Designing an antibody against a BolA family protein

The target is a BolA family protein from Gammaproteobacteria, possibly one domain of it.

Target sequence: MNIEQMKDKLENALQLDECIVKGENGHFQVIAVSDIFTPLTRVKKQQLIYAVFVDEIATNAIHALTIKALTPAEWQKQKHFI

Starting antibody Fv: VH: QVQLVQSGAEVKKPGSSVKVSCKASGGSFSFDDISWVRQAPGQGLEWMGWIDVFSGTTNYAQKFQGRVIITADESSNTAYMELNSLKSEDTAVYYCAKEVQGVIIGGRVIEGNAFDIWGQGTMVTVSS VL: DIVLTQTPLSLPVSLGDQASISCRSSQSVVYDNGDIFLHWYLQKPGQSPKLLIYKVSNRFSGVPDRFSGSGSGTDFTLKISRVEAEDLGVYFCSQLDYDDKYTFGAGTKLELK

The predicted pose of the binder on its target:
């Protein structure tokens, strides 16, 4: 699984304003931006993203997946540091 | 391997404030969530709050709302906990702890934000 | 806030004994998808706490298989099949609640008779 495939899968499954995927060798980081995260706790945000990759996690195609799920307001504050 | 190194012990008078630092070494802090947990002498663990270092978003235990301020400086890999209006009951060891995230074991994701790495603790003594 | 009640508060044992520690929550800690964010920590004398069991039953890296966790709903148990000297200390359960806040149990001190 490469980062472009992961990005496409996320964007097809979720209504995202931004989607940034970094990483290699089964260790990936995701930044996802959307108002869909506004009512959600950290655990609920994480669960929403992990559900997209349930098969890749089960087959060990993904070994580690770090998630930052942000509202657009949080993203505007932080995008200058990426 | 990330390690959390905290600032040294402090002695404070009632009514004052304390600010404890927690610096990550051996890695980056920027995508981590950091909690602060305290332990009064001979007592149990008491969660105070967490910070998302990336966004600056915080969440505090109700007991500490209004007295605790948790901040982070992403550029220095350092988190801070400030506790105001100190009382003798605030005498405790204060720990920072990193929350586990995104680790896959046996085809399952660790999602609980358990505390896998702890700082060494900072003793804060509040006495008149 | 979700209250975690641990029993017993003190558990005297002989080396080689089985030990069982209970953690009960004031309300269900089961998420809609079945996840349960209940964890166990060991704090040895003079040390920081260390993660032992995460999400009810999963042993953290380096934790011996004599440690096992179980439970659901509001009732959770940590078991040690054969207590060794290095297992002595205070055991804490913790949970992450629906408001993204943690609480800890009061602790169970595992000590020699």
């Amino acid at each position: 699984m490469n980062i472009e495939q992961m990005k496409d899968k996320l964007e097809n499954a979720l209504q995202l304003d931004e989607c940034i995927v970094k990483g290699e060798n089964g260790h990936f980081q995701v930044i996802a931006v959307s108002d869909i995260f506004t009512p959600l706790t950290r655990v609920k945000k994480q669960q929403l993203i992990y559900a997209v990759f349930v098969d890749e996690i089960a087959t060990n195609a993904i070994h580690a997946l770090t998630i930052k799920a942000l509202t657009p307001a949080e993203w505007q504050k932080q995008k200058h540091f990426i | 391997q990330v390690q959390l190194v905290q600032s040294g012990a402090e002695v404070k008078k009632p009514g004052s404030s304390v600010k404890v630092s927690c610096k990550a070494s051996g890695g980056s802090f920027s995508f981590d969530d950091i909690s602060w947990v305290r332990q009064a002498p001979g007592q149990g663990l008491e969660w105070m709050g967490w910070i998302d270092v990336f966004s600056g978003t915080t969440n505090y235990a109700q007991k500490f709302q209004g007295r605790v301020i948790i901040t982070a400086d992403e550029s220095s890999n350092t988190a801070y906990m400030e506790l105001n209006s100190l009382k003798s009951e605030d005498t405790a060891v204060y720990y920072c702890a990193k929350e586990v995230q995104g680790v896959i074991i046996g085809g399952r994701v660790i999602e609980g934000n358990a505390f896998d790495i702890w700082g060494q603790g900072t003793m804060v003594t509040v006495s008149s | 806030d979700i209250v975690l009640t641990q029993t017993p508060l003190s558990l005297p044992v002989s080396l080689g004994d089985q030990a069982s520690i209970s953690c009960r929550s004031s309300q269900s800690v089961v998420y809609d998808n079945g996840d349960i964010f209940l964890h166990w920590y060991l704090q040895k004398p003079g040390q920081s706490p260390k993660l032992l069991i995460y999400k009810v039953s999963n042993r953290f890296s380096g934790v011996p298989d004599r440690f096992s966790g179980s439970g659901s709903g509001t009732d959770f148990t940590l078991k040690i099949s054969r207590v060794e000297a290095e297992d002595l200390g205070v055991y804490f359960c913790s949970q992450l609640d629906y408001d993204d806040k943690y609480t800890f149990g009061a602790g169970t001190k595992l000590e020699l008779k």

The site spans helical target residues including R42, V43, Q46, Q47, Y50 and E74, strand residues including I31 and L65 to K68, and adjoining loops. Numbering is sequential along each chain, and antibody residues are marked heavy or light. All structures and binding effects here are computed rather than measured, and may be mistaken. Each variant is built on and compared with the incumbent, the best design so far.

1. Problem: What does heavy G102->P + E111->F, both in CDR-H3, do to the starting design? Solution: The variant outperforms it in silico and becomes the incumbent. Heavy E111 rested only on target Y50, while phenylalanine also covers Q46 and Q47. Proline packs against Y50 but gives up glycine's backbone hydrogen bonds to Y50 and L65, and heavy F31 and I104 each lose one too. Broader packing plausibly outweighs these losses, though neither substitution is tested alone.

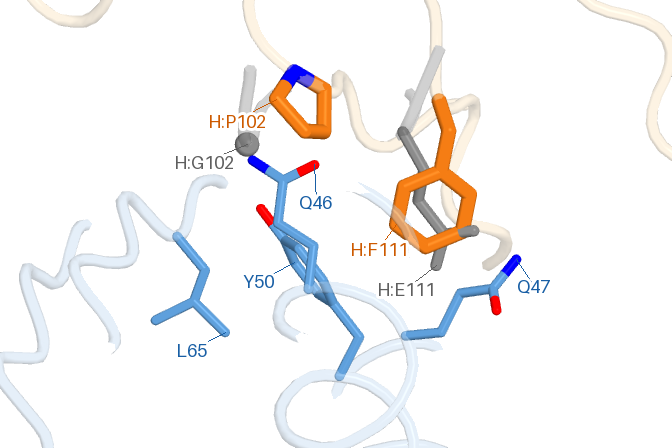
Heavy G102->P + E111->F beside target Q46, Q47, Y50 and L65, with old side chains gray, new ones orange and target residues blue. In every panel, a dashed line is a polar contact in that particular model; the description keeps to bonds found in a majority of the models.

2. Problem: How does heavy D32->I + V53->P + T57->E + light Y31->F fare? Solution: It underperforms by a wide margin in silico. In CDR-H2, heavy T57 hydrogen-bonded to target E74; glutamate reaches K45 but sets a negative charge beside E74, which may repel it. Light F31 still packs on target V43, and heavy positions 32 and 53 contribute little direct contact. Heavy F111 also slips off target Q46 and Q47.

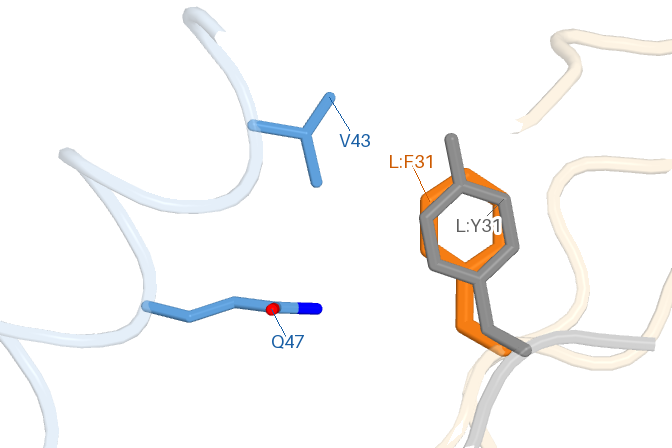
Light Y31->F near target V43 and Q47.

3. Problem: What follows from heavy D52->F + I104->M, in CDR-H2 and CDR-H3? Solution: The variant greatly underperforms in silico. Phenylalanine packs on target K68 and L70 but cannot replace aspartate's salt bridge to K68, and heavy D33 loses its bridge there too. Heavy I104 nestled against target I57, I62, H63 and A64, whereas methionine finds no lasting contact. Either loss could be responsible.

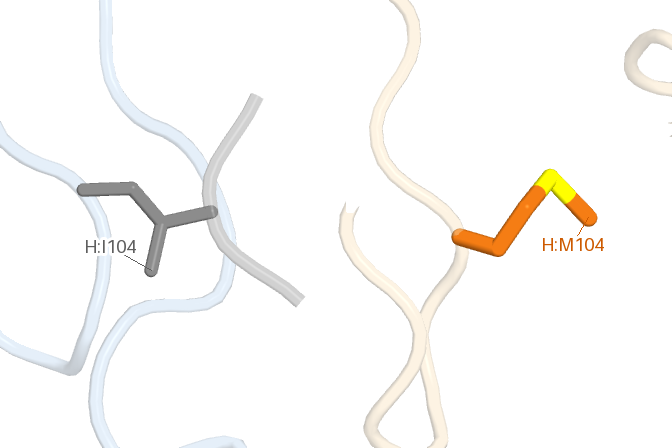
Heavy I104->M, with the old binder laid onto the new pose and no target residue near enough to draw.

4. Problem: Where does heavy D32->W + E99->W + P102->I + light Y31->D stand? Solution: In silico, it underperforms the incumbent severely. Heavy W99 merely packs on target R42, where glutamate formed a salt bridge, and light D100 loses its bridge to R42 as well. Light D31 trades packing on target V43 for a hydrogen bond to Q47. Heavy I102 packs more widely than proline, but this apparently cannot offset the lost charge pairing.

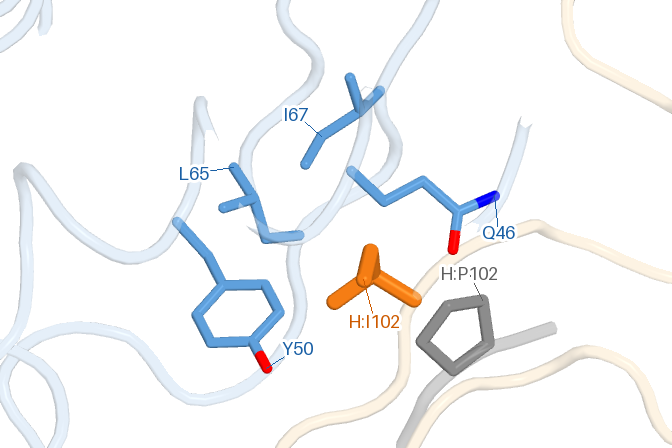
Heavy P102->I with target Q46, Y50, L65 and I67.

5. Problem: How does heavy D32->I + T57->E + light N33->G + L96->I compare? Solution: It underperforms in silico. Heavy E57 again pairs with target K45 while approaching the like-charged E74. The other three positions only grazed the target, so the replacement of threonine's hydrogen bond is the most visible suspect.

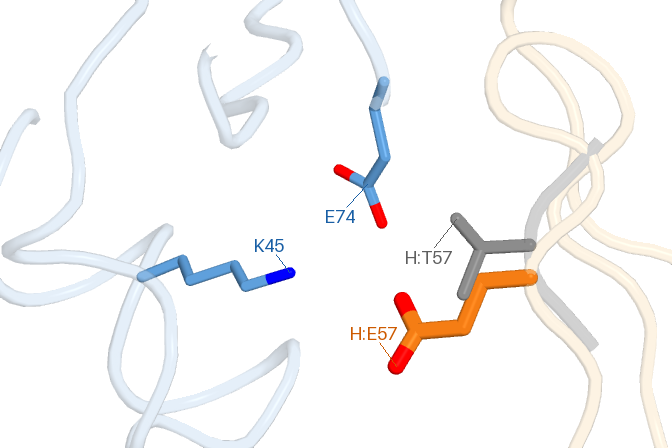
Heavy T57->E with target K45 and E74.

6. Problem: What comes of heavy D33->E + E99->Q + P102->E + light F37->L? Solution: This variant underperforms heavily in silico. Heavy E33 keeps the bridges to target R42 and K68, light L37 still meets V43, and heavy E102 adds a hydrogen bond to the L65 backbone. Heavy Q99, however, reduces a salt bridge with R42 to a neutral hydrogen bond. That may matter, although the contacts hardly explain so large a drop.

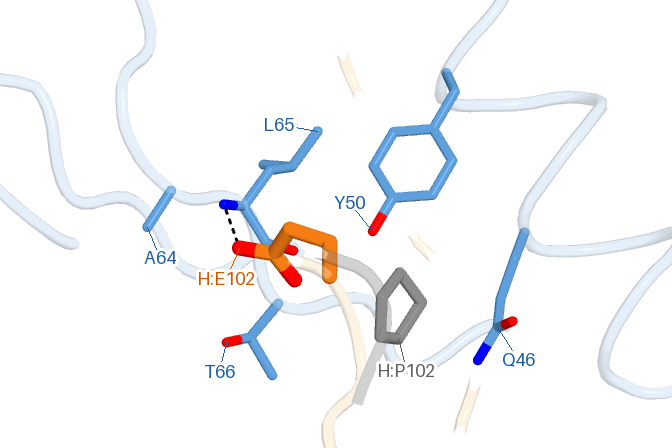
Heavy P102->E among target Q46, Y50, A64, L65 and T66.

7. Problem: What is the effect of heavy D32->E + light D100->S? Solution: The pair markedly underperforms in silico. In CDR-L3, light D100 packed on target T41 and R42, and held R42 by both a salt bridge and a hydrogen bond to its backbone. Serine retains only the hydrogen bond. Since heavy position 32 just brushes target K68 either way, the lost charge and packing are the likelier cause.

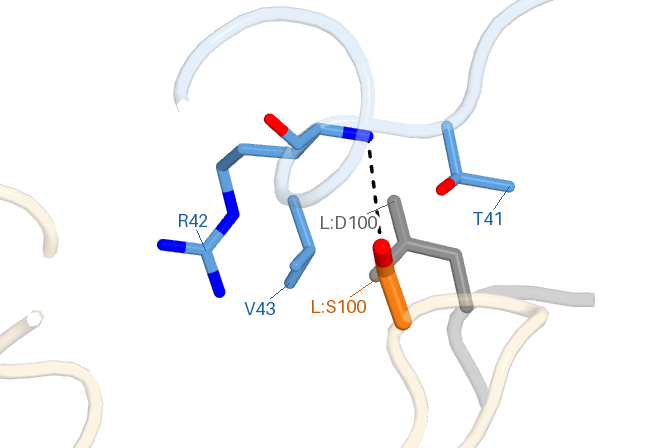
Light D100->S beside target T41, R42 and V43.

8. Problem: How does heavy D32->P + F54->G perform? Solution: It underperforms in silico, and by a lot. Heavy F54 in CDR-H2 lay across target I31, K68 and L70, and glycine has no side chain to cover that largely nonpolar patch. Heavy T57 also loses its hydrogen bond to target E74. Proline loses only a glancing contact, though it might distort CDR-H1.

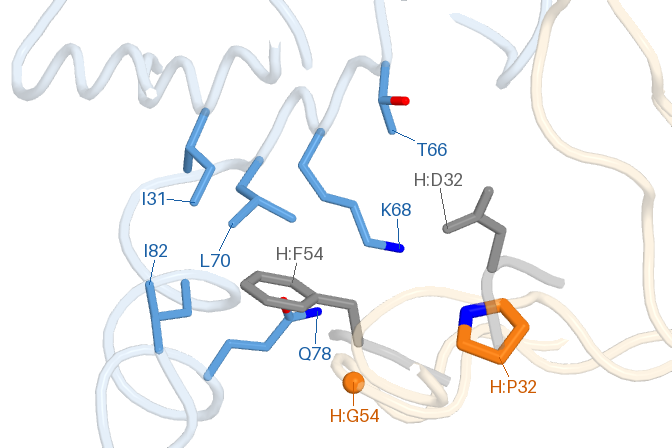
Heavy D32->P + F54->G near target I31, T66, K68, L70 and Q78.

9. Problem: What happens with heavy P102->R + N113->T in CDR-H3? Solution: The variant underperforms in silico. Arginine swaps proline's packing on target Y50 for Q46 and brings a positive charge close to R42 and K68, where repulsion is plausible. Heavy position 113 stays peripheral.

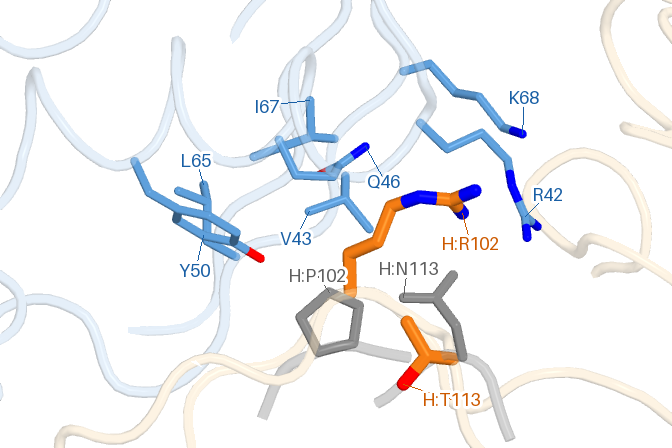
Heavy P102->R + N113->T near target R42, V43, Q46, Y50 and K68.

10. Problem: How does heavy F54->V + T57->E in CDR-H2 measure up? Solution: In silico it underperforms badly. Valine keeps target K68 and L70 and makes a backbone hydrogen bond to Q78, but no longer reaches I31. Heavy E57 once more sits near target K45 and E74. Reduced nonpolar coverage and charge repulsion may both contribute.

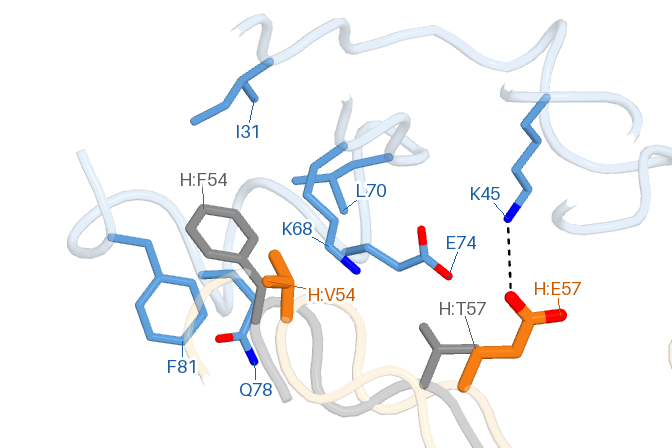
Heavy F54->V + T57->E near target I31, K45, K68, L70, E74 and Q78.

11. Problem: What does heavy F54->P + G56->P + E99->I + light D100->N yield? Solution: It underperforms drastically in silico. No reliable pose emerges, so new contacts cannot be read. The substitutions remove two acidic partners of target R42 and the ring covering I31, K68 and L70, while two prolines could reshape CDR-H2.

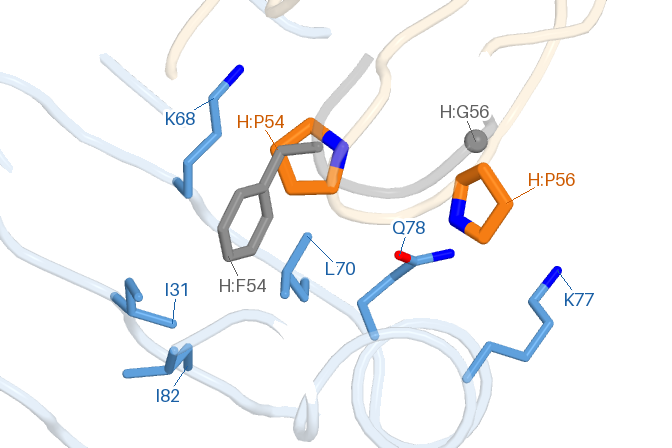
Heavy F54->P + G56->P, laid onto the earlier design's pose, near target I31, K68 and L70.

12. Problem: What results from light F37->I + D100->V? Solution: The pair underperforms steeply in silico. Light I37 in CDR-L1 loses phenylalanine's contact with target V43. Light V100 still packs on target R42, but offers neither salt bridge nor hydrogen bond, suggesting that packing is a poor substitute for an acid here.

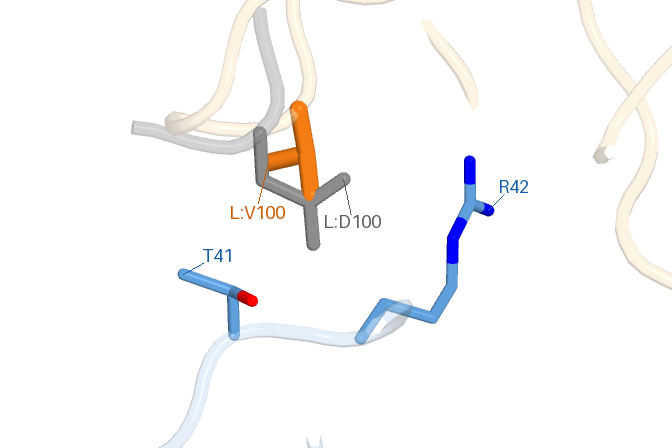
Light D100->V beside target T41 and R42.

13. Problem: How does heavy D33->H + D52->P + light F37->L + Y102->T do? Solution: It underperforms the incumbent by far in silico, and its placement is uncertain. Heavy D33 bridged target R42 and K68, heavy D52 bridged K68, light Y102 hydrogen-bonded to R42, and light F37 packed on V43. Stripping so many partners from the two basic residues probably undermines the interface.

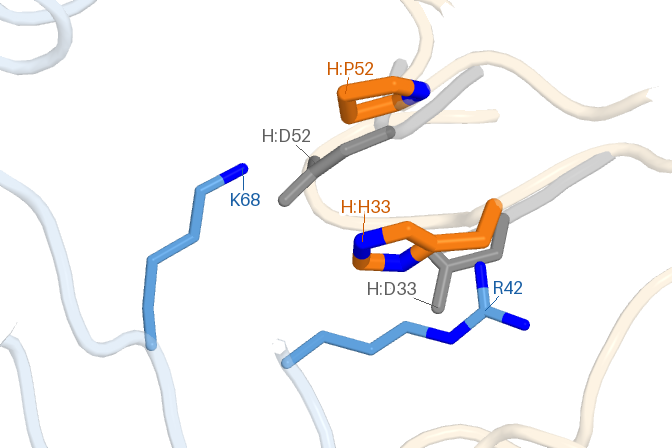
Heavy D33->H + D52->P with target R42 and K68.

14. Problem: What does heavy S28->T + I105->K + G112->Y + light N33->G bring? Solution: The variant outperforms in silico and takes over as incumbent. None of the heavy positions contacts the target steadily, before or after, and light G33 only drops a faint touch on target Q47. The contacts do not explain the gain; an effect on loop shape is possible.

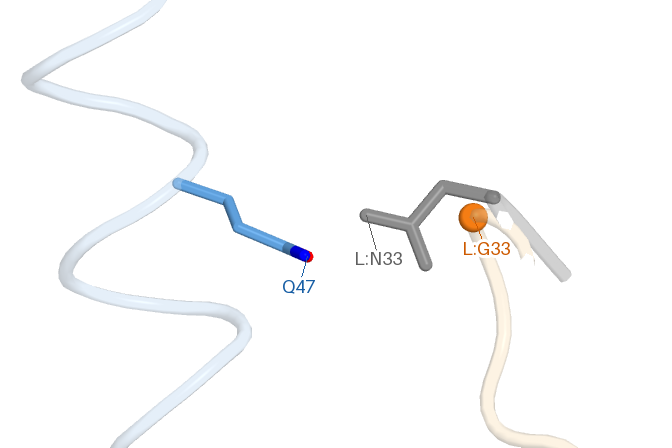
Light N33->G near target Q47.

15. Problem: Where does heavy S55->V + light D32->A + D35->A + D100->R land? Solution: It strongly underperforms in silico, with no trustworthy pose. The first three positions lay at the interface's fringe. Light R100 puts a positive charge where aspartate paired with target R42, making repulsion a reasonable guess.

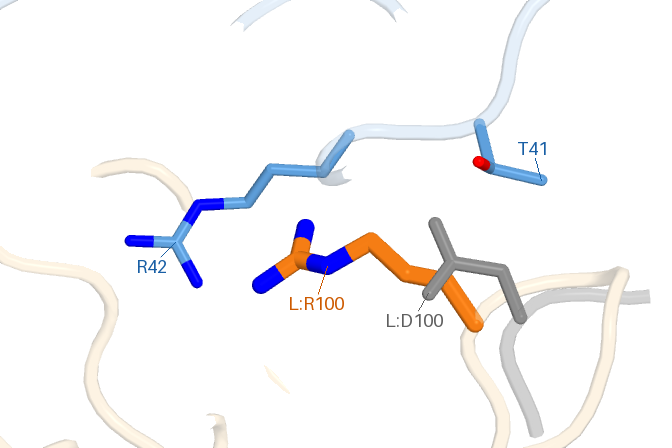
Light D100->R with target T41 and R42.

16. Problem: What is the outcome of heavy P102->L + G107->L + N113->V + light D100->L? Solution: In silico, the variant underperforms sharply, and the complex cannot be placed with confidence. Light L100 cannot form aspartate's salt bridge to target R42. The CDR-H3 substitutions, including loss of the proline on target Y50, may add to the damage.

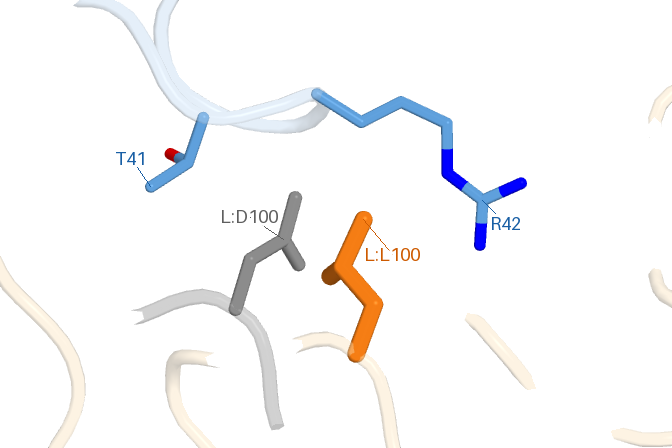
Light D100->L with target T41 and R42.

17. Problem: What does heavy R108->K + light Y98->D change? Solution: It roughly matches the incumbent in silico and is not kept. Heavy position 108 skims target I57 and light position 98 skims T41, both before and after. These edge positions seem tolerant, even though heavy D52 loses some packing on target K68.

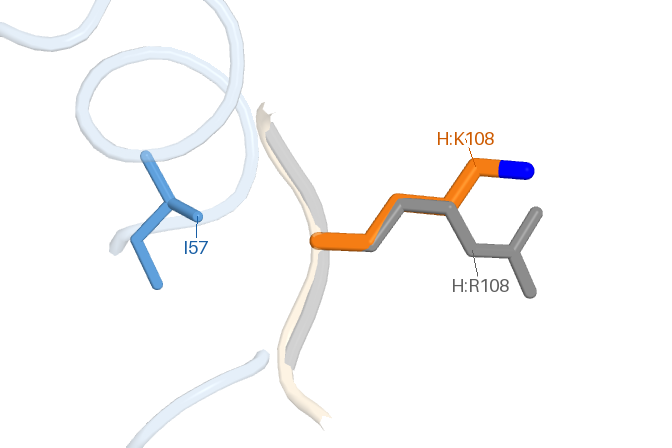
Heavy R108->K near target I57.

The best design is variant 14, which far outperforms the start in silico and has a confidently predicted interface. It carries heavy S28->T + G102->P + I105->K + E111->F + G112->Y + light N33->G.

Final sequence: VH: QVQLVQSGAEVKKPGSSVKVSCKASGGTFSFDDISWVRQAPGQGLEWMGWIDVFSGTTNYAQKFQGRVIITADESSNTAYMELNSLKSEDTAVYYCAKEVQPVIKGGRVIFYNAFDIWGQGTMVTVSS VL: DIVLTQTPLSLPVSLGDQASISCRSSQSVVYDGGDIFLHWYLQKPGQSPKLLIYKVSNRFSGVPDRFSGSGSGTDFTLKISRVEAEDLGVYFCSQLDYDDKYTFGAGTKLELK

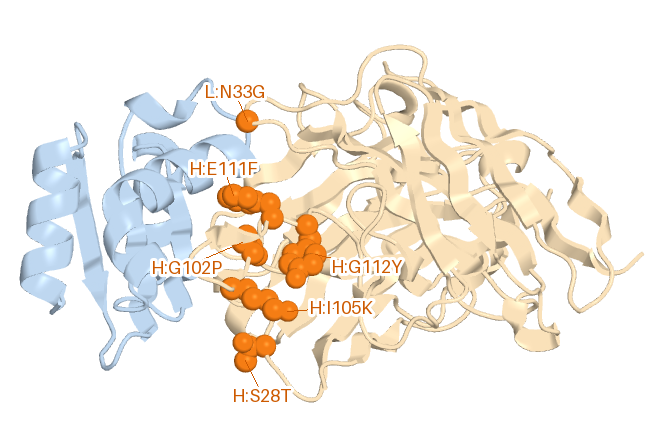
The final complex, with target pale blue, binder pale orange and side chains that differ from the start as orange spheres.

The predictions favor acidic partners for target R42 and K68: heavy D33 for both, heavy E99 and light D100 for R42, and heavy D52 for K68. Light Y102 adds a hydrogen bond to R42, and neutral heavy T57 makes one to target E74.

Around these, they favor aromatic and nonpolar packing. Heavy F111 covers target V43, Q46, Q47 and Y50, with heavy P102 and V109 also on Y50. Heavy F54 covers target I31, K68 and L70, heavy I104 meets I57, H63 and A64, and light Y31 and F37 rest on V43.

Because substitutions always came in groups, individual effects remain inferences. On that basis, the predictions argue against removing the acids around target R42 and K68, bringing positive charge near that pair, placing an acid beside target E74, or shrinking heavy F54.